The target is immunity protein 70 of a polymorphic toxin system: MAVGFKVKYYWYQVGHGDFLHSFFSTVSYHLEEHGWGSKYPHLLNELYQGKLETKNIEAALEELKDIKERLKEYSPSQVIWDIEDINKRPPWGDNISDEITDLSNYFVTSDGEDFINLLKNALEKGLKTKSEVLIDSI

The starting binder is a nanobody: QLQLVESGGGLVQAGGSMRLSCAASGSFPLANMGWHRQAPGKQRELVAAIEFIKTSYDDSVKGRFTISRDNTKNTVYLQMNSLKVEDTAVYYCARLKLFSDEVDYWGQGTQVTVSS

The predicted pose of the binder on its target:
Amino acid sequence: MAVGFKVKYYWYQVGHGDFLHSFFSTVSYHLEEHGWGSKYPHLLNELYQGKLETKNIEAALEELKDIKERLKEYSPSQVIWDIEDINKRPPWGDNISDEITDLSNYFVTSDGEDFINLLKNALEKGLKTKSEVLIDSI
Amino acid sequence: QLQLVESGGGLVQAGGSMRLSCAASGSFPLANMGWHRQAPGKQRELVAAIEFIKTSYDDSVKGRFTISRDNTKNTVYLQMNSLKVEDTAVYYCARLKLFSDEVDYWGQGTQVTVSS
């Protein structure tokens, strides 16, 4: 079963649910001093709760821009697979592409797309179509 | 590490109501949580689940039980109305893997006893 972002009738495929969780776990663990959603509430408390309302998409885009910039400072080995159990490791271990240099480009979807860019495209589609962004599965 | 602690169980008369709470350690997303129950002599069964904004229920409790989540309190709830004797069980809070019925964290459980 694949998860992704749904905007109106557009689908942005991510991959496995654990992978999606790892992105938000990594963001919160490294970038949120005061706990889950304390710095990036639109992405972590709204989108990752299943729905981001149209009025908050611009704020979420600014959050994502900051996240991408801040994740450049972290090596791939610092990925947090599951913030609720920080000892868990990604199933692929250290077997990653030589093109991955840091956590800003670490997250690659099941279709081989850059996750942060995929999310950015979904958010921009939501603005263009004046539609909410949902997390869903197919 | 995630820890889940249930509370709110006890003795209640048939037809009554009870609300169970599950407090999670730390500030976590609680994106896919469930309530399971284990009646005497039976296997543990999923009763209700909340995954993001979607809820689901076992047919035996649909319309009587409501799962909810308050992320500001890091707590998941199970509101149980119109309780029946057959609802007697130990109720467990659980974290489920996303888009799966697989449990990766269990609470300790809380006893619910419904008397006739």
């Amino acid at each position: 079963m694949a998860v992704g972002f749904k905007v109106k009738y557009y689908w942005y495929q991510v991959g496995h649910g654990d992978f999606l969780h790892s992105f938000f776990s990594t963001v919160s663990y490294h970038l949120e001093e005061h706990g889950w959603g304390s710095k990036y509430p639109h992405l972590l408390n709204e989108l990752y709760q299943g729905k981001l309302e149209t009025k908050n998409i611009e704020a979420a885009l600014e959050e994502l821009k900051d996240i991408k910039e801040r994740l450049k400072e972290y090596s791939p080995s610092q990925v947090i697979w599951d913030i609720e159990d920080i000892n868990k490791r990604p199933p692929w271990g250290d077997n990653i592409s030589d093109e991955i240099t840091d956590l800003s480009n670490y997250f690659v979807t099941s279709d081989g797309e850059d996750f942060i860019n995929l999310l950015k495209n979904a958010l921009e589609k939501g603005l263009k179509t004046k539609s909410e962004v949902l997390i869903d599965s197919i | 590490q995630l820890q889940l602690v249930e509370s709110g169980g006890g003795l209640v008369q048939a037809g009554g109501s009870m609300r169970l709470s599950c407090a999670a350690s730390g500030s976590f997303p609680l994106a896919n949580m469930g309530w399971h129950r284990q009646a005497p002599g039976k296997q543990r069964e999923l009763v209700a689940a909340i995954e993001f904004i979607k809820t689901s229920y076992d047919d035996s409790v649909k319309g009587r039980f409501t799962i909810s989540r308050d992320n500001t309190k890091n707590t998941v709830y199970l509101q149980m109305n119109s309780l029946k004797v057959e609802d007697t069980a130990v109720y467990y809070c659980a974290r489920l893997k996303l888009f799966s019925d697989e449990v990766d964290y269990w609470g300790q459980g809380t006893q619910v006893t419904v008397s006739s």

Every structure and binding outcome here is a computer prediction, and none has been measured in an experiment.

We begin with F99D+D104W, numbering sequentially along each chain, and this mutant is predicted to bind worse than the start. Both swaps are in CDR3. Originally, F99 rests against the target's M1, V3, D136 and S137, while D104 pairs with target K88 but sits near the like-charged D82. The mutant cannot be placed reliably, so we can only infer that an acid suits the site of F99 poorly, or that tryptophan is too bulky at 104.

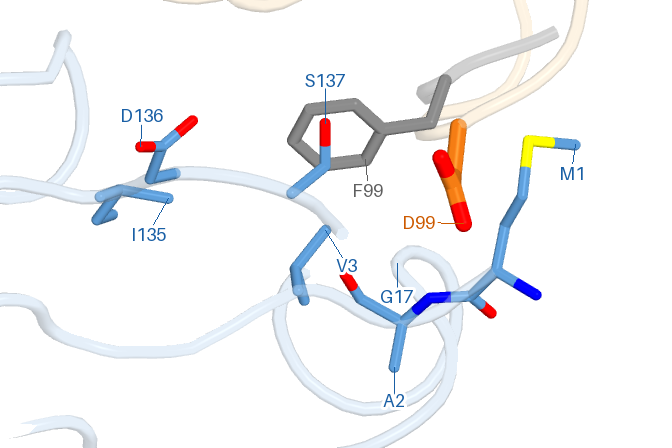
F99D beside target M1, V3, D136 and S137, with the old side chain gray, the new one orange and target residues blue. Here and below, any dashes link polar atoms that lie close in one sampled model; the text counts only contacts that most of the models share.

S27M+F28R, in CDR1, is predicted to weaken binding greatly. In the start, S27 hydrogen-bonds to the backbone of target W36, and F28 lies against target I83 and E84. Methionine cannot replace that hydroxyl, and arginine puts a charge where a nonpolar ring was. Either could matter, but the new pose is too uncertain to tell.

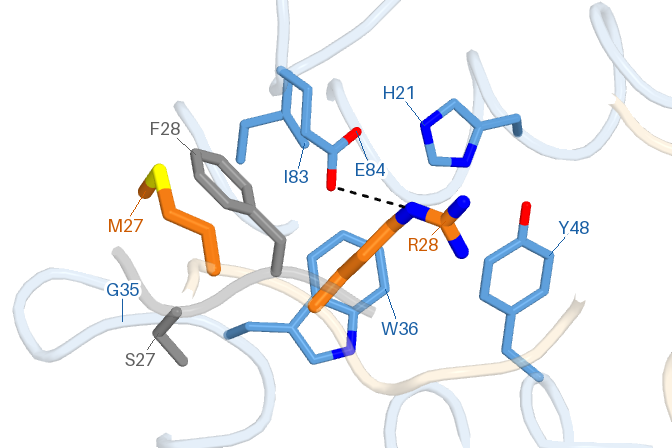
S27M+F28R near target W36, I83 and E84.

Next comes I53L+D104G, which is predicted to be tolerated, with no clear change in binding. In CDR2, residue 53 trades a backbone hydrogen bond with target Q49 for contact with G50. Glycine at 104 gives up the salt bridge to target K88 but also removes the charge near D82, so loss and relief may cancel. The start remains the running best.

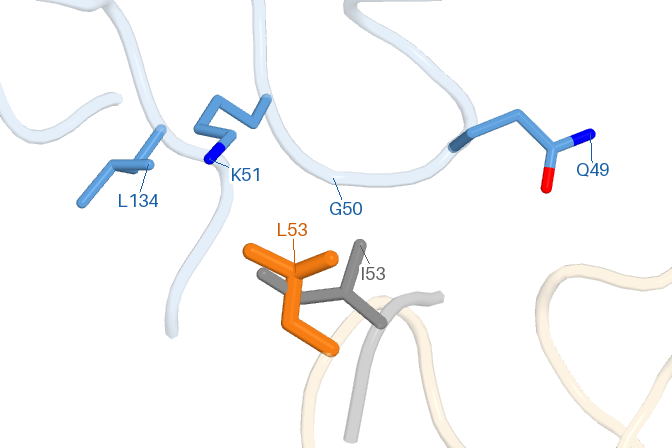
I53L beside target Q49, G50 and L134.

With F52D+R95N, we expect sharply reduced affinity. F52 in CDR2 normally nestles among target Y48, Q49, G50 and I135, and R95 in CDR3 forms salt bridges with target D82 and E84. No dependable pose emerges for the mutant. It removes both a broad aromatic contact and a complementary charge, and we cannot divide the blame.

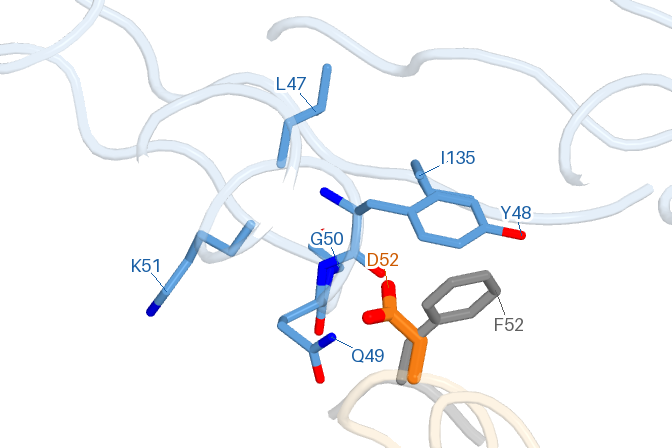
F52D, laid onto the earlier design's pose, among target Y48, Q49, G50 and I135.

P29L+F52T is predicted to be very damaging. P29 in CDR1 fits against target W36 and Y48, with its backbone hydrogen-bonded to Q49. Leucine is larger and frees the loop's backbone, while threonine at 52 offers much less surface than phenylalanine. Those are plausible costs, though this mutant's placement is also uncertain.

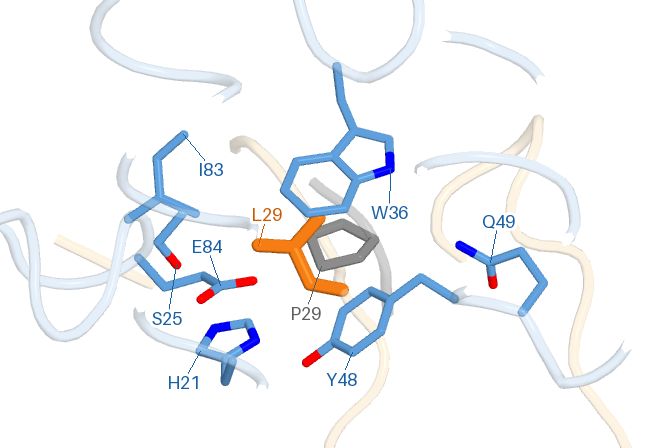
P29L near target W36, Y48 and Q49.

Now take A31N+D104R, which is predicted to bind far more tightly. A31 in CDR1 only grazes target Y48, whereas asparagine hydrogen-bonds to its backbone. At 104, the charge reversal replaces the pairing with target K88 by salt bridges to D82 and E84, turning a likely repulsion into an attraction. Elsewhere, binder F28 reaches target W36 and binder I53 reaches target L134, although the binder's L2 and P29 lose backbone hydrogen bonds. Both swaps may contribute, and both enter the new running best.

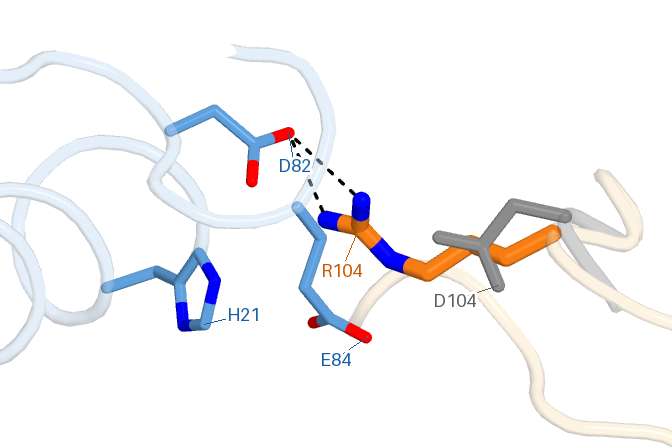
D104R with target H21, D82 and E84, the old binder laid onto the new pose.

On that background, I53T+R104A is expected to reduce affinity. Threonine keeps the contact with target G50 but no longer reaches L134. Alanine is short and uncharged, so the salt bridges from 104 to target D82 and E84 disappear, and binder K97 also loses its bridge to target D18. Lost charge pairing is a reasonable explanation, but the swap at 53 could share the cost.

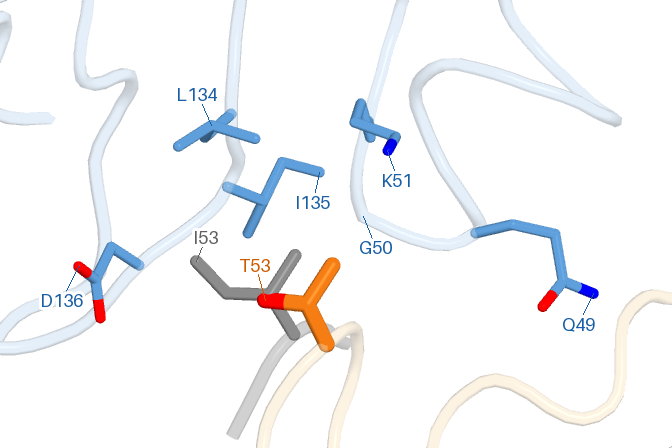
I53T beside target G50 and L134.

S56T+L98I is predicted to strengthen binding greatly. Residue 56, in CDR2, has no lasting contact with the target in either form. In CDR3, L98 touches target G17 and H21, and isoleucine keeps these while adding V3 and Y48. Notice that the side chain stays the same size and only its branch point moves, which suggests a better shape match. Binder K54 also gains a hydrogen bond to target S137. We cannot exclude an indirect effect of T56, and both swaps are carried forward in the running best.

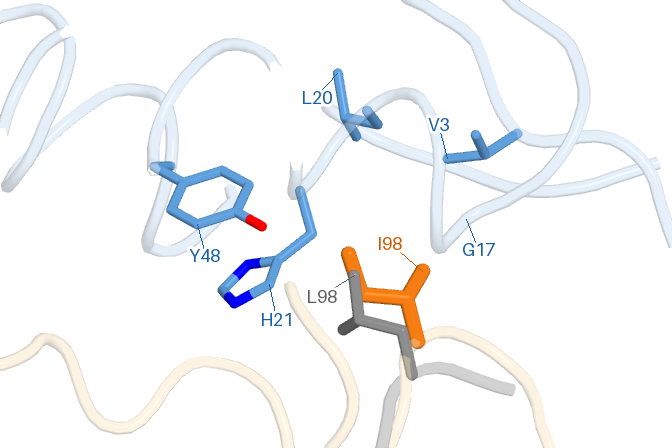
L98I among target V3, G17, H21 and Y48.

The mutant I53T+L96F is predicted to bind more weakly. Residue 96 in CDR3 makes no consistent target contact before or after, while T53 again lets go of target L134. The hydrogen bonds from binder K54 to target S137 and from binder Y105 to target E84 also go. The cost could lie in these losses or in how the loop accommodates phenylalanine.

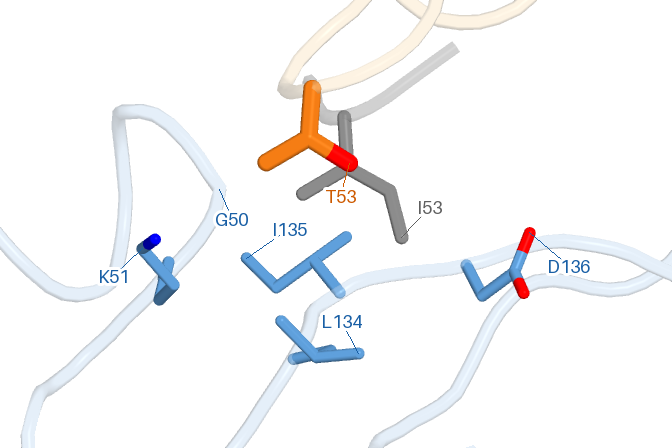
I53T near target G50, L134 and I135.

For I98F+R104A, the prediction is much worse binding. Phenylalanine still meets target G17, H21 and Y48 but misses V3, so a larger hydrophobic group does not necessarily reach more of this surface. Alanine again abandons target D82 and E84. Both mutants containing R104A fare worse, which points to the value of arginine without isolating it.

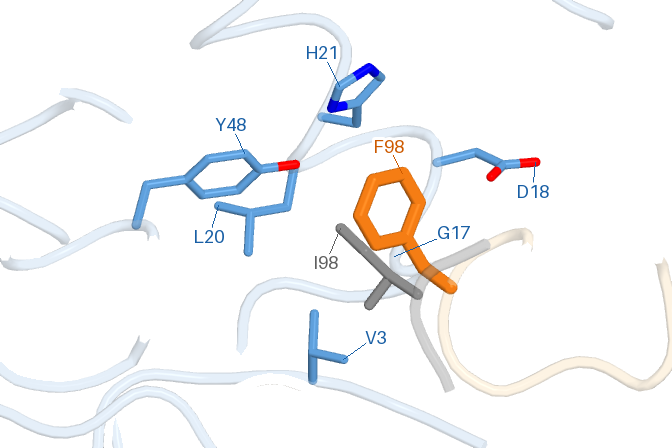
I98F among target V3, G17, H21 and Y48.

F52R+F99D is expected to reduce affinity steeply. Arginine preserves the contacts of F52 and even hydrogen-bonds to the backbone of target Y48, but binder N31 loses its own bond to that backbone. D99 retains only target V3, dropping M1, D136 and S137. Repulsion from target D136 would fit both appearances of F99D, although R52 may be costly too.

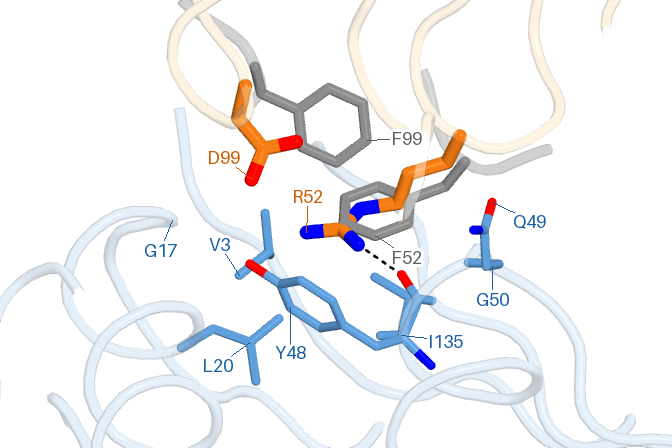
F52R+F99D with target V3, Y48, Q49, G50 and I135.

Then we have I53V+I98L, predicted to bind far more weakly. Valine, a carbon shorter, loses target L134, and leucine at 98 loses target V3 and H21. T56 is still present, so this supports the inference that isoleucine's shape at 98 matters, with the caveat that position 53 changes as well. Even conservative swaps can have large predicted effects.

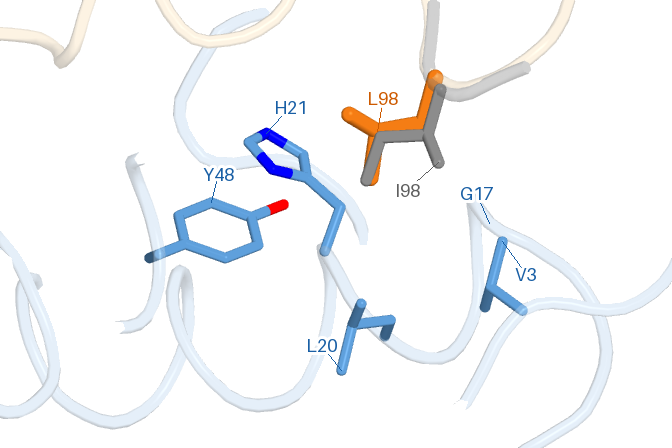
I98L among target V3, G17, H21 and Y48.

F52Y+R104Y is predicted to be highly damaging. Y52 keeps the ring's contacts and adds a hydrogen bond to target Y48. Y104 lies against target D82 and E84 and hydrogen-bonds to D82, but a neutral side chain cannot form salt bridges. Binder K97 also parts from target D18. The new hydrogen bonds may simply not repay the lost charge pairs and the cost of taking hydroxyls out of water.

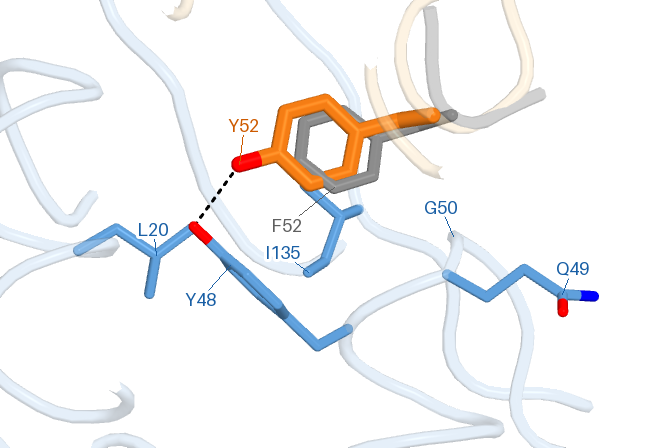
F52Y beside target Y48, G50 and I135.

Back in CDR1, S27V+P29Y is predicted to weaken binding severely. Residue 27 stays marginal, brushing target E84 instead of W36. Y29 keeps target W36, adds H21 and Y48, and hydrogen-bonds to E84. However, its binder neighbor F28 loses target I83 and E84, so the large ring may win its contacts by displacing the rest of the loop.

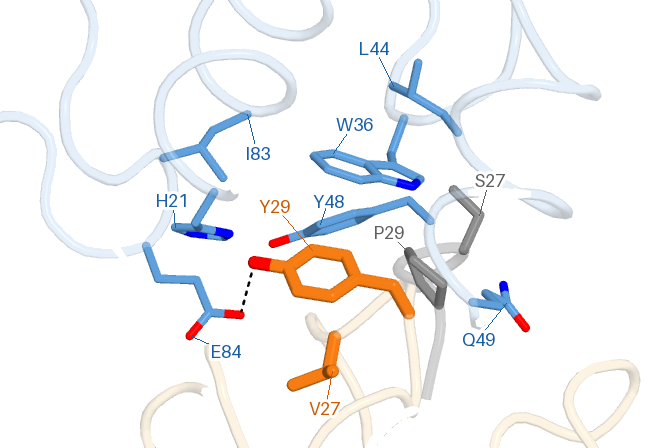
S27V+P29Y with target H21, W36, Y48, I83 and E84.

In the same loop, F28P+P29T is predicted to be tolerated, leaving binding about level. Proline at 28 touches target W36, I83 and E84 just as phenylalanine does, so an aromatic ring seems dispensable here. T29 keeps target W36 and adds Y48 and a hydrogen bond to Q49. Losses elsewhere, including binder I53's contact with target L134, may offset these gains. The running best is unchanged.

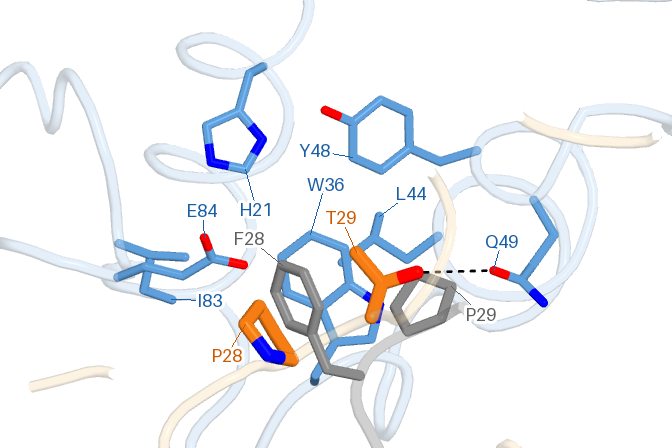
F28P+P29T with target W36, Y48, Q49, I83 and E84.

E51R+I53T, in CDR2, is expected to enhance affinity. Residue 51 has no persistent target contact with either charge, and T53 keeps target G50 while losing L134. Binder F99 gains target I135 but loses M1, and binder I98 loses target Y48. These contacts do not explain the gain. Since I53T also appears in two poorer mutants, E51R may be helping indirectly, through loop shape or longer-range electrostatics. Both swaps join the running best.

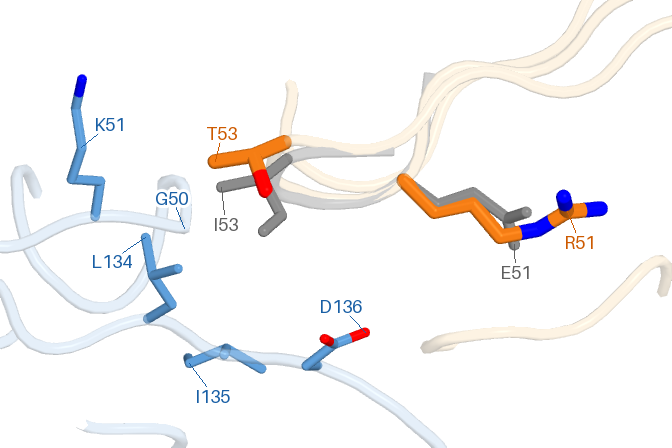
E51R+I53T near target G50, L134, I135 and D136.

That mutant is the best overall. It carries A31N+E51R+I53T+S56T+L98I+D104R, has a confidently modelled interface, and is predicted to bind far better than the start.

Its sequence is: QLQLVESGGGLVQAGGSMRLSCAASGSFPLNNMGWHRQAPGKQRELVAAIRFTKTTYDDSVKGRFTISRDNTKNTVYLQMNSLKVEDTAVYYCARLKIFSDEVRYWGQGTQVTVSS

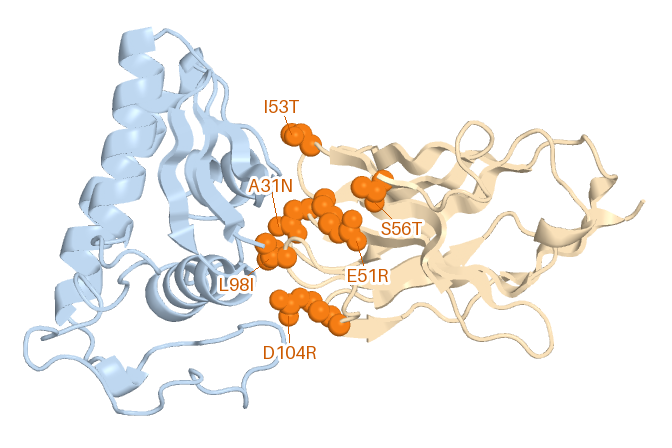
The final complex, with the target pale blue, the binder pale orange and side chains that differ from the start as orange spheres.

So what does this target want? The swaps all come in pairs, so preferences at single positions remain inferences. The predictions favor positive charge facing the target's acids: binder R104 at D82 and E84, supported by R95 at E84, K97 at D18 and K54 at D136. They favor well-fitted nonpolar side chains, with isoleucine at 98 against target G17 and H21, phenylalanine at 99 over target V3 and I135 to S137, and phenylalanine at 52 against target Y48, G50 and I135.

In CDR1, they favor asparagine at 31 to bond with the backbone of target Y48, a nonpolar ring at 28 and a compact residue at 29, while framework R69 and N71 hold target Q49 nearby. Position 53 looks more flexible, and R51 and T56 accompany gains without steady contacts of their own. The predictions argue against acids at 52 or 99, bulky residues at 29, leucine or phenylalanine in place of I98, and giving up the positive charge at 104, even in exchange for a hydrogen bond.